Nanobody substitutions at the interface with an archaeal DNA polymerase subunit beta

The target was a protein annotated as DNA polymerase subunit beta from the TACK group of archaea, possibly a single domain of it. The site studied lay across two loops and the charged helices beside them.

Target sequence: MLQKWRTYVKKIAKAFKKELPDAEIYIFGSVTEGREVGGSDVDILVVSNLLPSSNLERAKLKAKIEKDLKLPLYHPFEMHLANKEEAKHYLKHVKKLEKLNKTSAHS

Starting nanobody (VHH): QVQLQESGGGLVQAGGSLRLSCAASGYTSIIYMTGWYRQAPGKEREFVAAIRDGGSTGYADSVKGRFTISRDNAKNTVYLQMNSLKPEDTAVYYCAAGLRYVRGMSYWGQGTQVTVSS

The predicted pose of the binder on its target:
Amino acid sequence: MLQKWRTYVKKIAKAFKKELPDAEIYIFGSVTEGREVGGSDVDILVVSNLLPSSNLERAKLKAKIEKDLKLPLYHPFEMHLANKEEAKHYLKHVKKLEKLNKTSAHS
Amino acid sequence: QVQLQESGGGLVQAGGSLRLSCAASGYTSIIYMTGWYRQAPGKEREFVAAIRDGGSTGYADSVKGRFTISRDNAKNTVYLQMNSLKPEDTAVYYCAAGLRYVRGMSYWGQGTQVTVSS
Repeated sequence: MLQKWRTYVKKIAKAFKKELPDAEIYIFGSVTEGREVGGSDVDILVVSNLLPSSNLERAKLKAKIEKDLKLPLYHPFEMHLANKEEAKHYLKHVKKLEKLNKTSAHS
Repeated sequence: QVQLQESGGGLVQAGGSLRLSCAASGYTSIIYMTGWYRQAPGKEREFVAAIRDGGSTGYADSVKGRFTISRDNAKNTVYLQMNSLKPEDTAVYYCAAGLRYVRGMSYWGQGTQVTVSS
């Protein structure tokens, strides 16, 4: 799964864009150094103003995406959901974000 | 169970404005999101704007600052105010509704043509 992480990130991004059509998807973290660092190896930030405001509903959305893609319980992808206001503070503190510009979210 | 009817399309000069309407009828209480998509000849359908049941709005980058989506709950109608129109905005515009507990957009209107001349 980690060796094919870009393929999975594209699938995750496409699934989120189907639910949140305005979503902007970013990847960050030490993905190029994942062998030497424990914990989550691939961090994914999903930014959308169509996101539910409730933390419970956000958790349900994340779980739905994991279920639809049949991700194992201990997959290496950490999914962070934020609206655009919440993301401003996030983006200021994470200096190396890779925007996933070419997500093929259109059917 | 849900029917969507678009209106307000037409021919307009570049720099002009149009307001599209999407009237919903039937079982409208289960709609959690209403949005606009557009499709130009030879291109895939693309997202334009959407509004949630709580009032939050989202836009495609290509229309931010020019288009505004709004809702009149009493009329079950969603509007797309399109300002500063460009020839590249020329497309058939579709209204779409997402239902609670169903993935993605479930109902689609038949579309309304918007043509922006230079």

Residues were numbered sequentially along each chain, not by an antibody scheme. All structures were computed, and every effect came from comparing predicted interfaces, not from measurement.

In the starting model, binder M33, A50 and R52 gathered around target loop residue L50, and framework F47 rested on target P21 and D22. Binder R103, in CDR3, formed salt bridges with target E19 and D68 but also lay near the positive K18 and K64 of the target.

1. R52M and S56I, both in CDR2, were together expected to reduce affinity greatly. R52 had lain against target L50 and hydrogen-bonded to its backbone, while S56 had only grazed N49 and L50. The variant could not be placed reliably on the target. Methionine cannot donate that hydrogen bond, a possible cause, although the two substitutions were not separated.

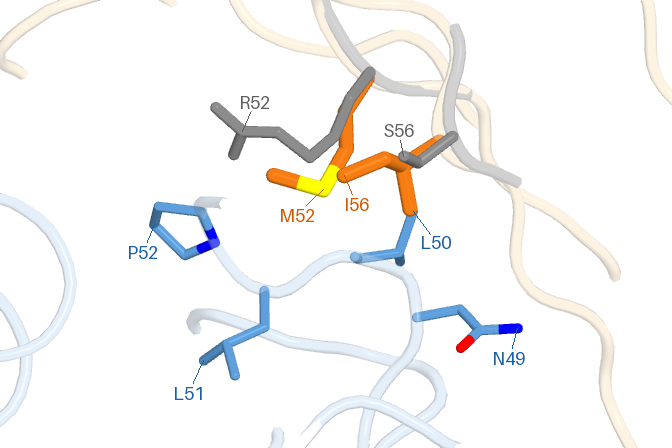
R52M and S56I laid onto the earlier pose near target N49, L50, L51 and P52, with old side chains gray, new ones orange and target residues blue. Throughout, dashed lines are the polar contacts of just the one model drawn; the text goes by what most predictions agree on, which may be fewer bonds.

2. A50G and T57I in CDR2, with G104R in CDR3, were predicted to be highly damaging, and no dependable pose emerged. A50G removed a methyl group that had touched target L50, and G104R put a positive charge near target K18. Either could have mattered, as could the change at T57, which had only brushed N49 and L50.

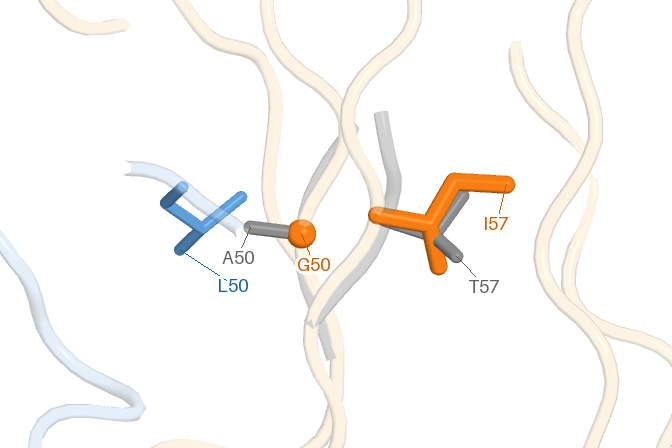
T57I and A50G laid onto the earlier pose, with target L50.

3. V102A in CDR3 was predicted to be advantageous and became the best design so far. Valine had made no lasting contact, whereas the backbone of A102 hydrogen-bonded to target K64. The smaller, unbranched side chain may have let the loop settle against the helix.

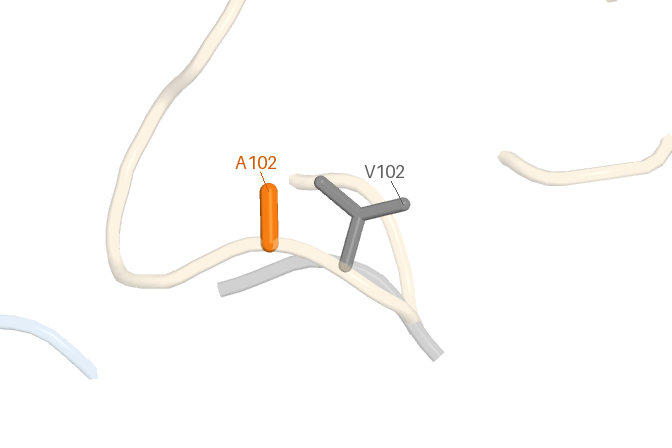
V102A, with no target residue close enough to be drawn.

4. With A50V in CDR2 and R100Q and R103K in CDR3, predicted affinity decreased sharply and the binding mode became uncertain. Valine added bulk where A50 already met target L50, and lysine may have reproduced the salt bridge from R103 to target D68 poorly. R100 had held no stable contact. No single cause could be assigned.

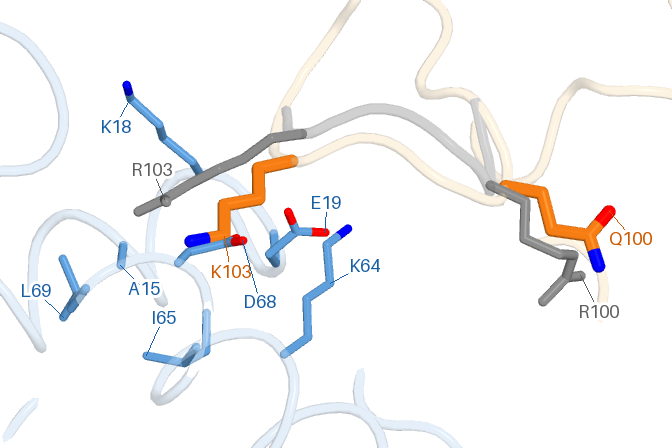
R103K and R100Q laid onto the earlier pose, with target residues including K18, E19, K64 and D68.

5. The variant carrying R52T in CDR2 and G104L in CDR3 was expected to be a weaker binder. T52 still touched target L50 but lacked arginine's backbone hydrogen bond and its contact with P52, probably for want of reach. L104 met target K18, and binder T57 gained a backbone hydrogen bond to N49. However, the A102 bond to target K64 disappeared, as did the packing of binder M33 on P21 and R103 on D68.

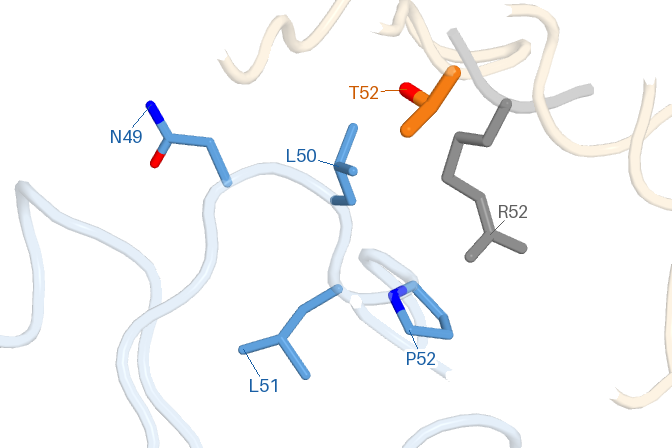
R52T, with target N49, L50, L51 and P52.

6. S56I alone was predicted to be harmful. Like serine, isoleucine only skimmed target N49 and L50, so the added hydrophobic bulk found no use. The A102 hydrogen bond to target K64 was also lost, an indirect effect that the local contacts did not explain.

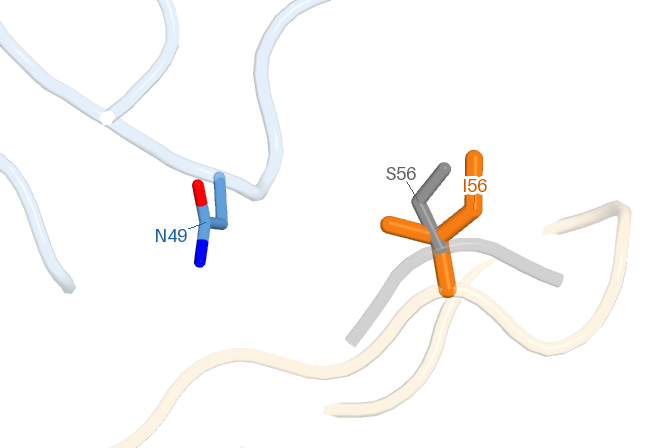
S56I, with target N49.

7. G58I in CDR2 was expected to reduce affinity severely. Glycine had sat at the edge of contact with target D22 and L50, and isoleucine left no credible pose. There was probably too little room for a branched side chain.

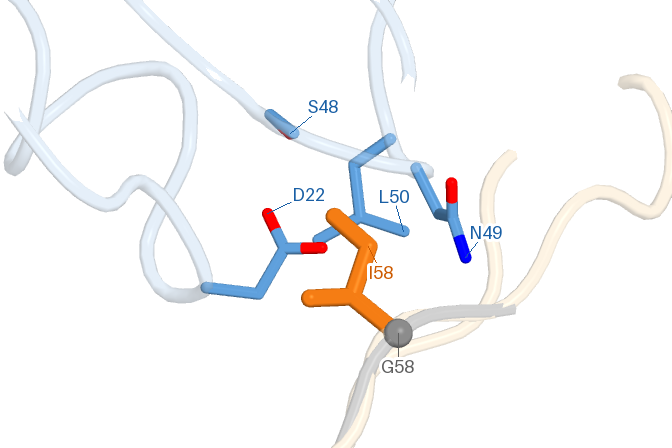
G58I laid onto the earlier pose, with target D22, S48, N49 and L50.

8. G58K was predicted to be strongly damaging. Although lysine might have paired with target D22, the complex again could not be modelled with confidence. Similar results for hydrophobic and charged side chains suggested a limit on space or backbone shape.

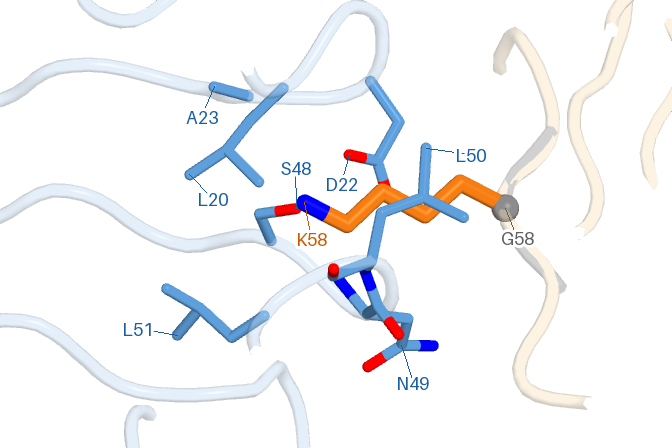
G58K laid onto the earlier pose, with target residues including D22, N49 and L50.

9. Predicted affinity increased with Y32K in CDR1 and R103I in CDR3, and both were carried forward. Y32 had hydrogen-bonded to the backbone of target E19, whereas K32 formed a salt bridge with its side chain. I103 gave up the salt bridge to D68 but escaped repulsion from K18 and packed against target K18, E19 and K64, whose carbon chains offer nonpolar surface. Binder G104 gained a backbone hydrogen bond to E19, and R52 shifted its packing from L50 to L51. The M33 contact with P21 and the A102 hydrogen bond were lost. The pair plausibly matched local charges better, but neither was tested alone.

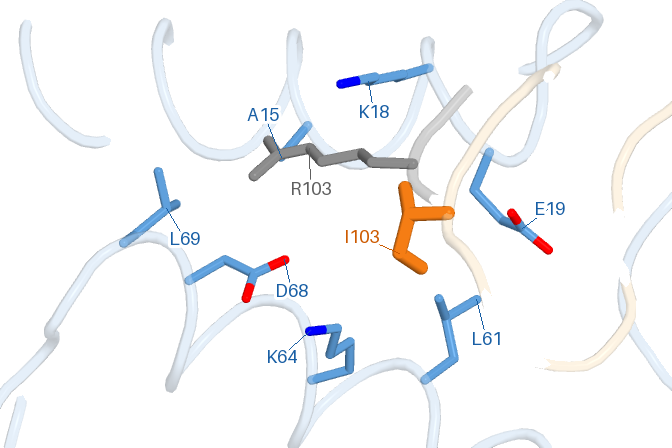
R103I, with target residues including K18, E19, K64 and D68.

10. M105F in CDR3 was predicted to be tolerated, with essentially no change, and was not retained. Phenylalanine reached target P21, where methionine had made no persistent contact. Aromatic rings often sit well on proline, but this contact brought no evident benefit.

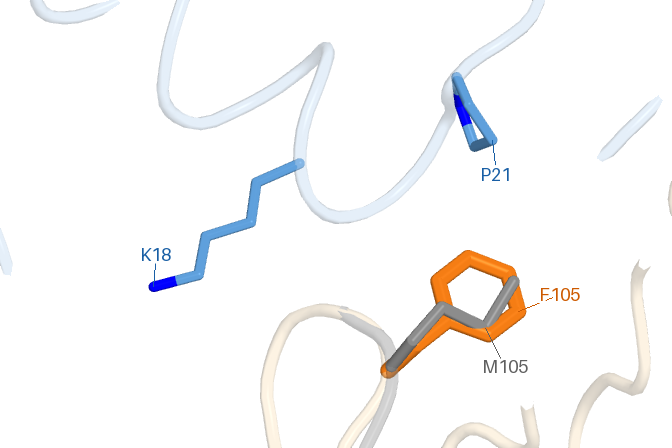
M105F, with target K18 and P21.

11. R52F alone was expected to give a much weaker binder. Arginine had hydrogen-bonded to the backbone of target L50 while lying along L51 and P52, and phenylalanine yielded no reliable pose. The position appeared to need a long, flexible hydrogen-bond donor, not just nonpolar surface.

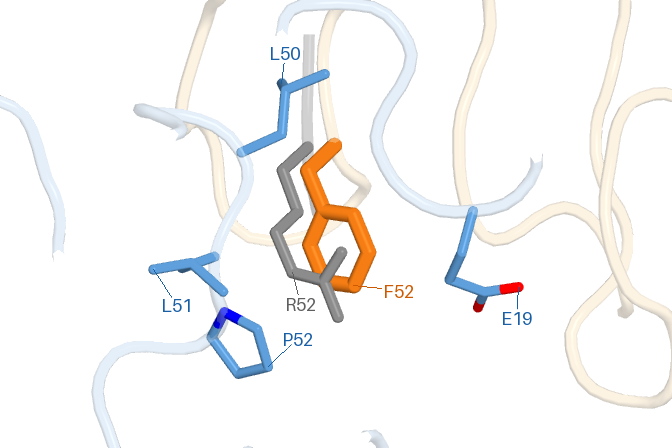
R52F, with target E19, L50, L51 and P52.

12. R52Y, S56D and Y59F, all in CDR2, were predicted to be very harmful, and the model found no convincing placement. Tyrosine can donate a hydrogen bond, but its rigid ring probably could not follow arginine's path to target L50. S56 and Y59 had been marginal contacts, near target N49 and D22 respectively, though their substitutions may also have contributed.

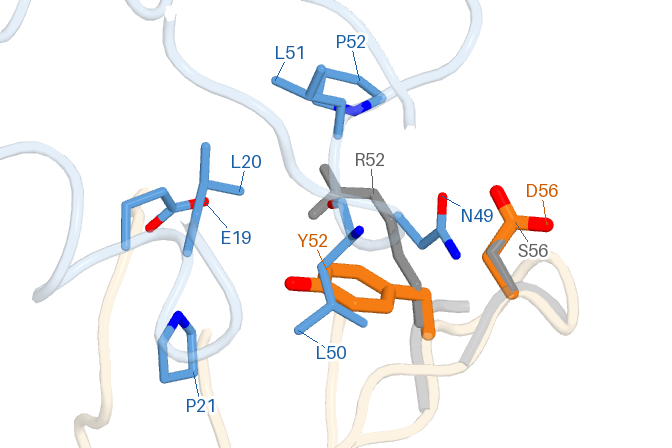
R52Y and S56D laid onto the earlier pose, with target residues including N49, L50, L51 and P52.

13. T28I and S29F in CDR1 were predicted to be harmless but no improvement, and were not kept. Neither position engaged the target consistently before or after, so the extra hydrophobic surface apparently went unused.

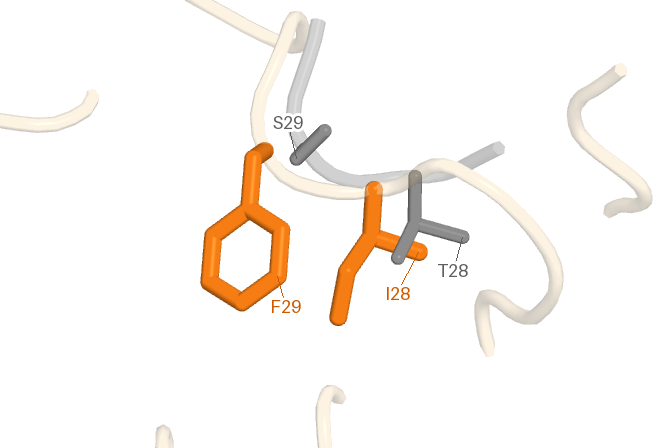
T28I and S29F, with no target residue close enough to be drawn.

14. With M105Y, predicted affinity decreased. Tyrosine reached target P21 as phenylalanine had, but binder R52 lost its contact with L51. The added hydroxyl may have shifted the fit, although the contacts did not show how.

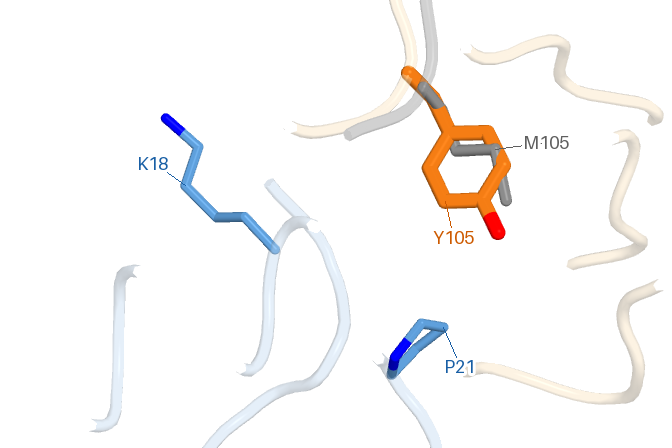
M105Y, with target K18 and P21.

15. M33I in CDR1 with Y59N in CDR2 was expected to reduce affinity. I33 touched target L50 as methionine had, N59 remained peripheral to D22, and binder R52 even regained contact with L50. These contacts did not account for the decline.

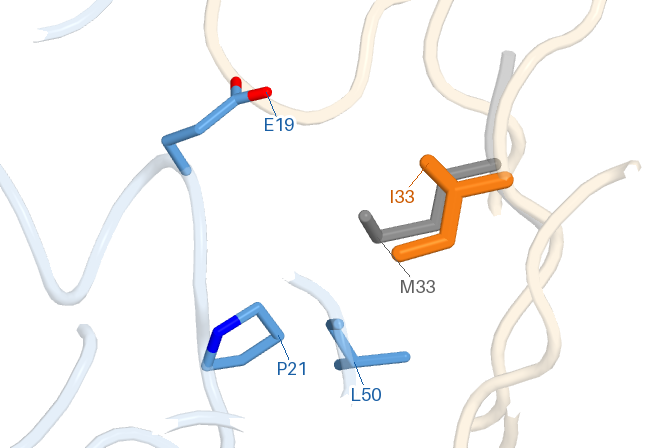
M33I, with target E19, P21 and L50.

16. K32H in CDR1 with Y59N left predicted affinity about unchanged, and neither was adopted. The salt bridge to target E19 became a hydrogen bond, N59 stayed marginal, and binder R52 lost L51. In possible compensation, the backbones of binder R100 and A102 bonded to target K64, and I103 reached D68. Because Y59N was tolerated here, M33I seemed the likelier liability in variant 15.

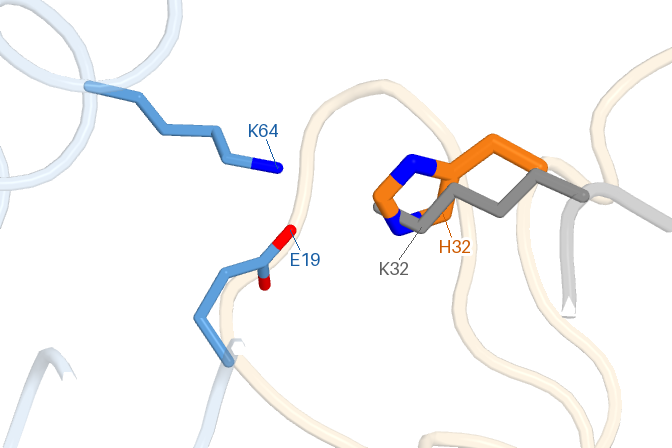
K32H, with target E19 and K64.

17. G54D and T57I in CDR2, with Y101E in CDR3, were expected to enhance affinity and gave the new best design so far. Positions 54 and 101 had lacked stable contacts. D54 now hydrogen-bonded to the backbone and side chain of target S53, a natural pairing for a short carboxylate. E101 bonded through its backbone to target K64, whose charge may also have suited glutamate. I57, like threonine, barely met N49 and L50. Elsewhere, binder F47 reached L50, S56 bonded to the L51 backbone and I103 reached I65, while R52 lost its L51 contact. The gain could be credited only to the combination.

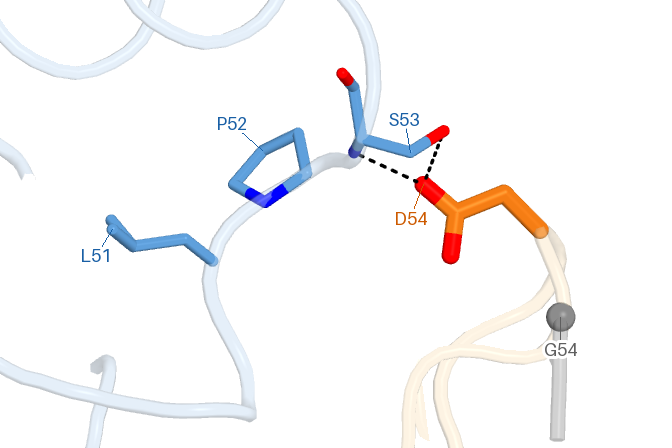
G54D, with target L51, P52 and S53.

18. D54Q, G58L and Y59R, all in CDR2, were predicted to be severely damaging and left no trustworthy pose. D54Q removed the carboxylate that had engaged target S53, and Y59R altered a peripheral position near D22. G58L may have sufficed, given the earlier results at that glycine.

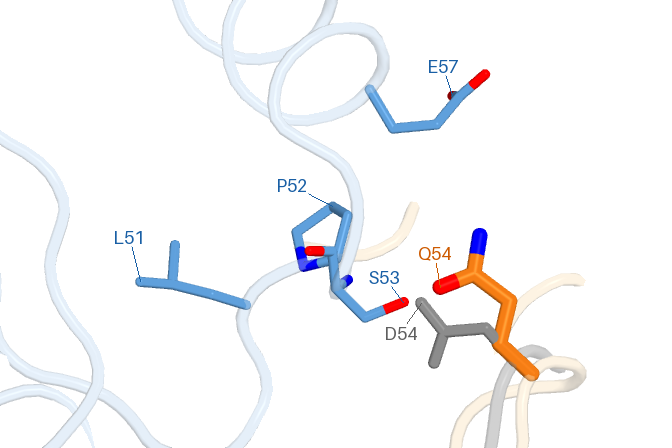
D54Q laid onto the earlier pose, with target L51, P52, S53 and E57.

Variant 17 was the best overall and was expected to be a far stronger binder than the starting nanobody. It carried Y32K, G54D, T57I, Y101E, V102A and R103I. In its confidently modelled interface, binder R52 also formed a salt bridge with target E19.

Final sequence: QVQLQESGGGLVQAGGSLRLSCAASGYTSIIKMTGWYRQAPGKEREFVAAIRDDGSIGYADSVKGRFTISRDNAKNTVYLQMNSLKPEDTAVYYCAAGLREAIGMSYWGQGTQVTVSS

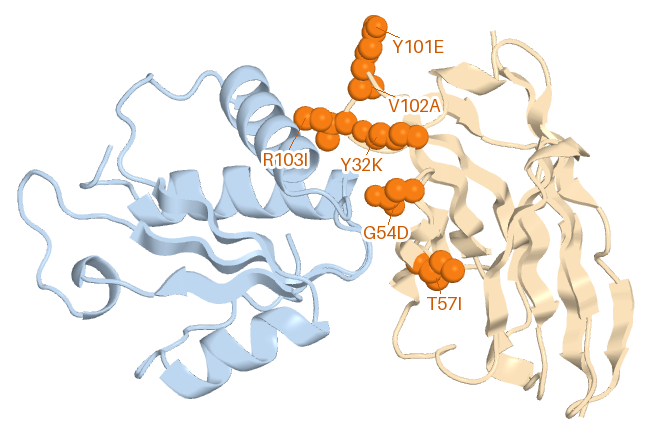
The final complex, with the target pale blue, the binder pale orange and side chains that differ from the start as orange spheres.

Overall, the predictions favored a binder that surrounded target L50 with M33, F47 and A50 and offered polar groups along the same loop: arginine at 52 for the L50 backbone, serine at 56 for the L51 backbone and aspartate at 54 for S53. Target E19 was best met by a positive or hydrogen-bonding side chain at binder position 32, supported by R52 and the G104 backbone. Against the helices, the favored CDR3 had a small residue at 102, a hydrophobic one at 103 and a backbone free to bond with target K64. Support for D54, K32 and I103 came only from combined substitutions.

The predictions argued most clearly against replacing binder R52 or enlarging G58, and also against isoleucine at 56 and tyrosine at 105. Extra hydrophobic bulk at 28, 29 or 105 offered no predicted gain.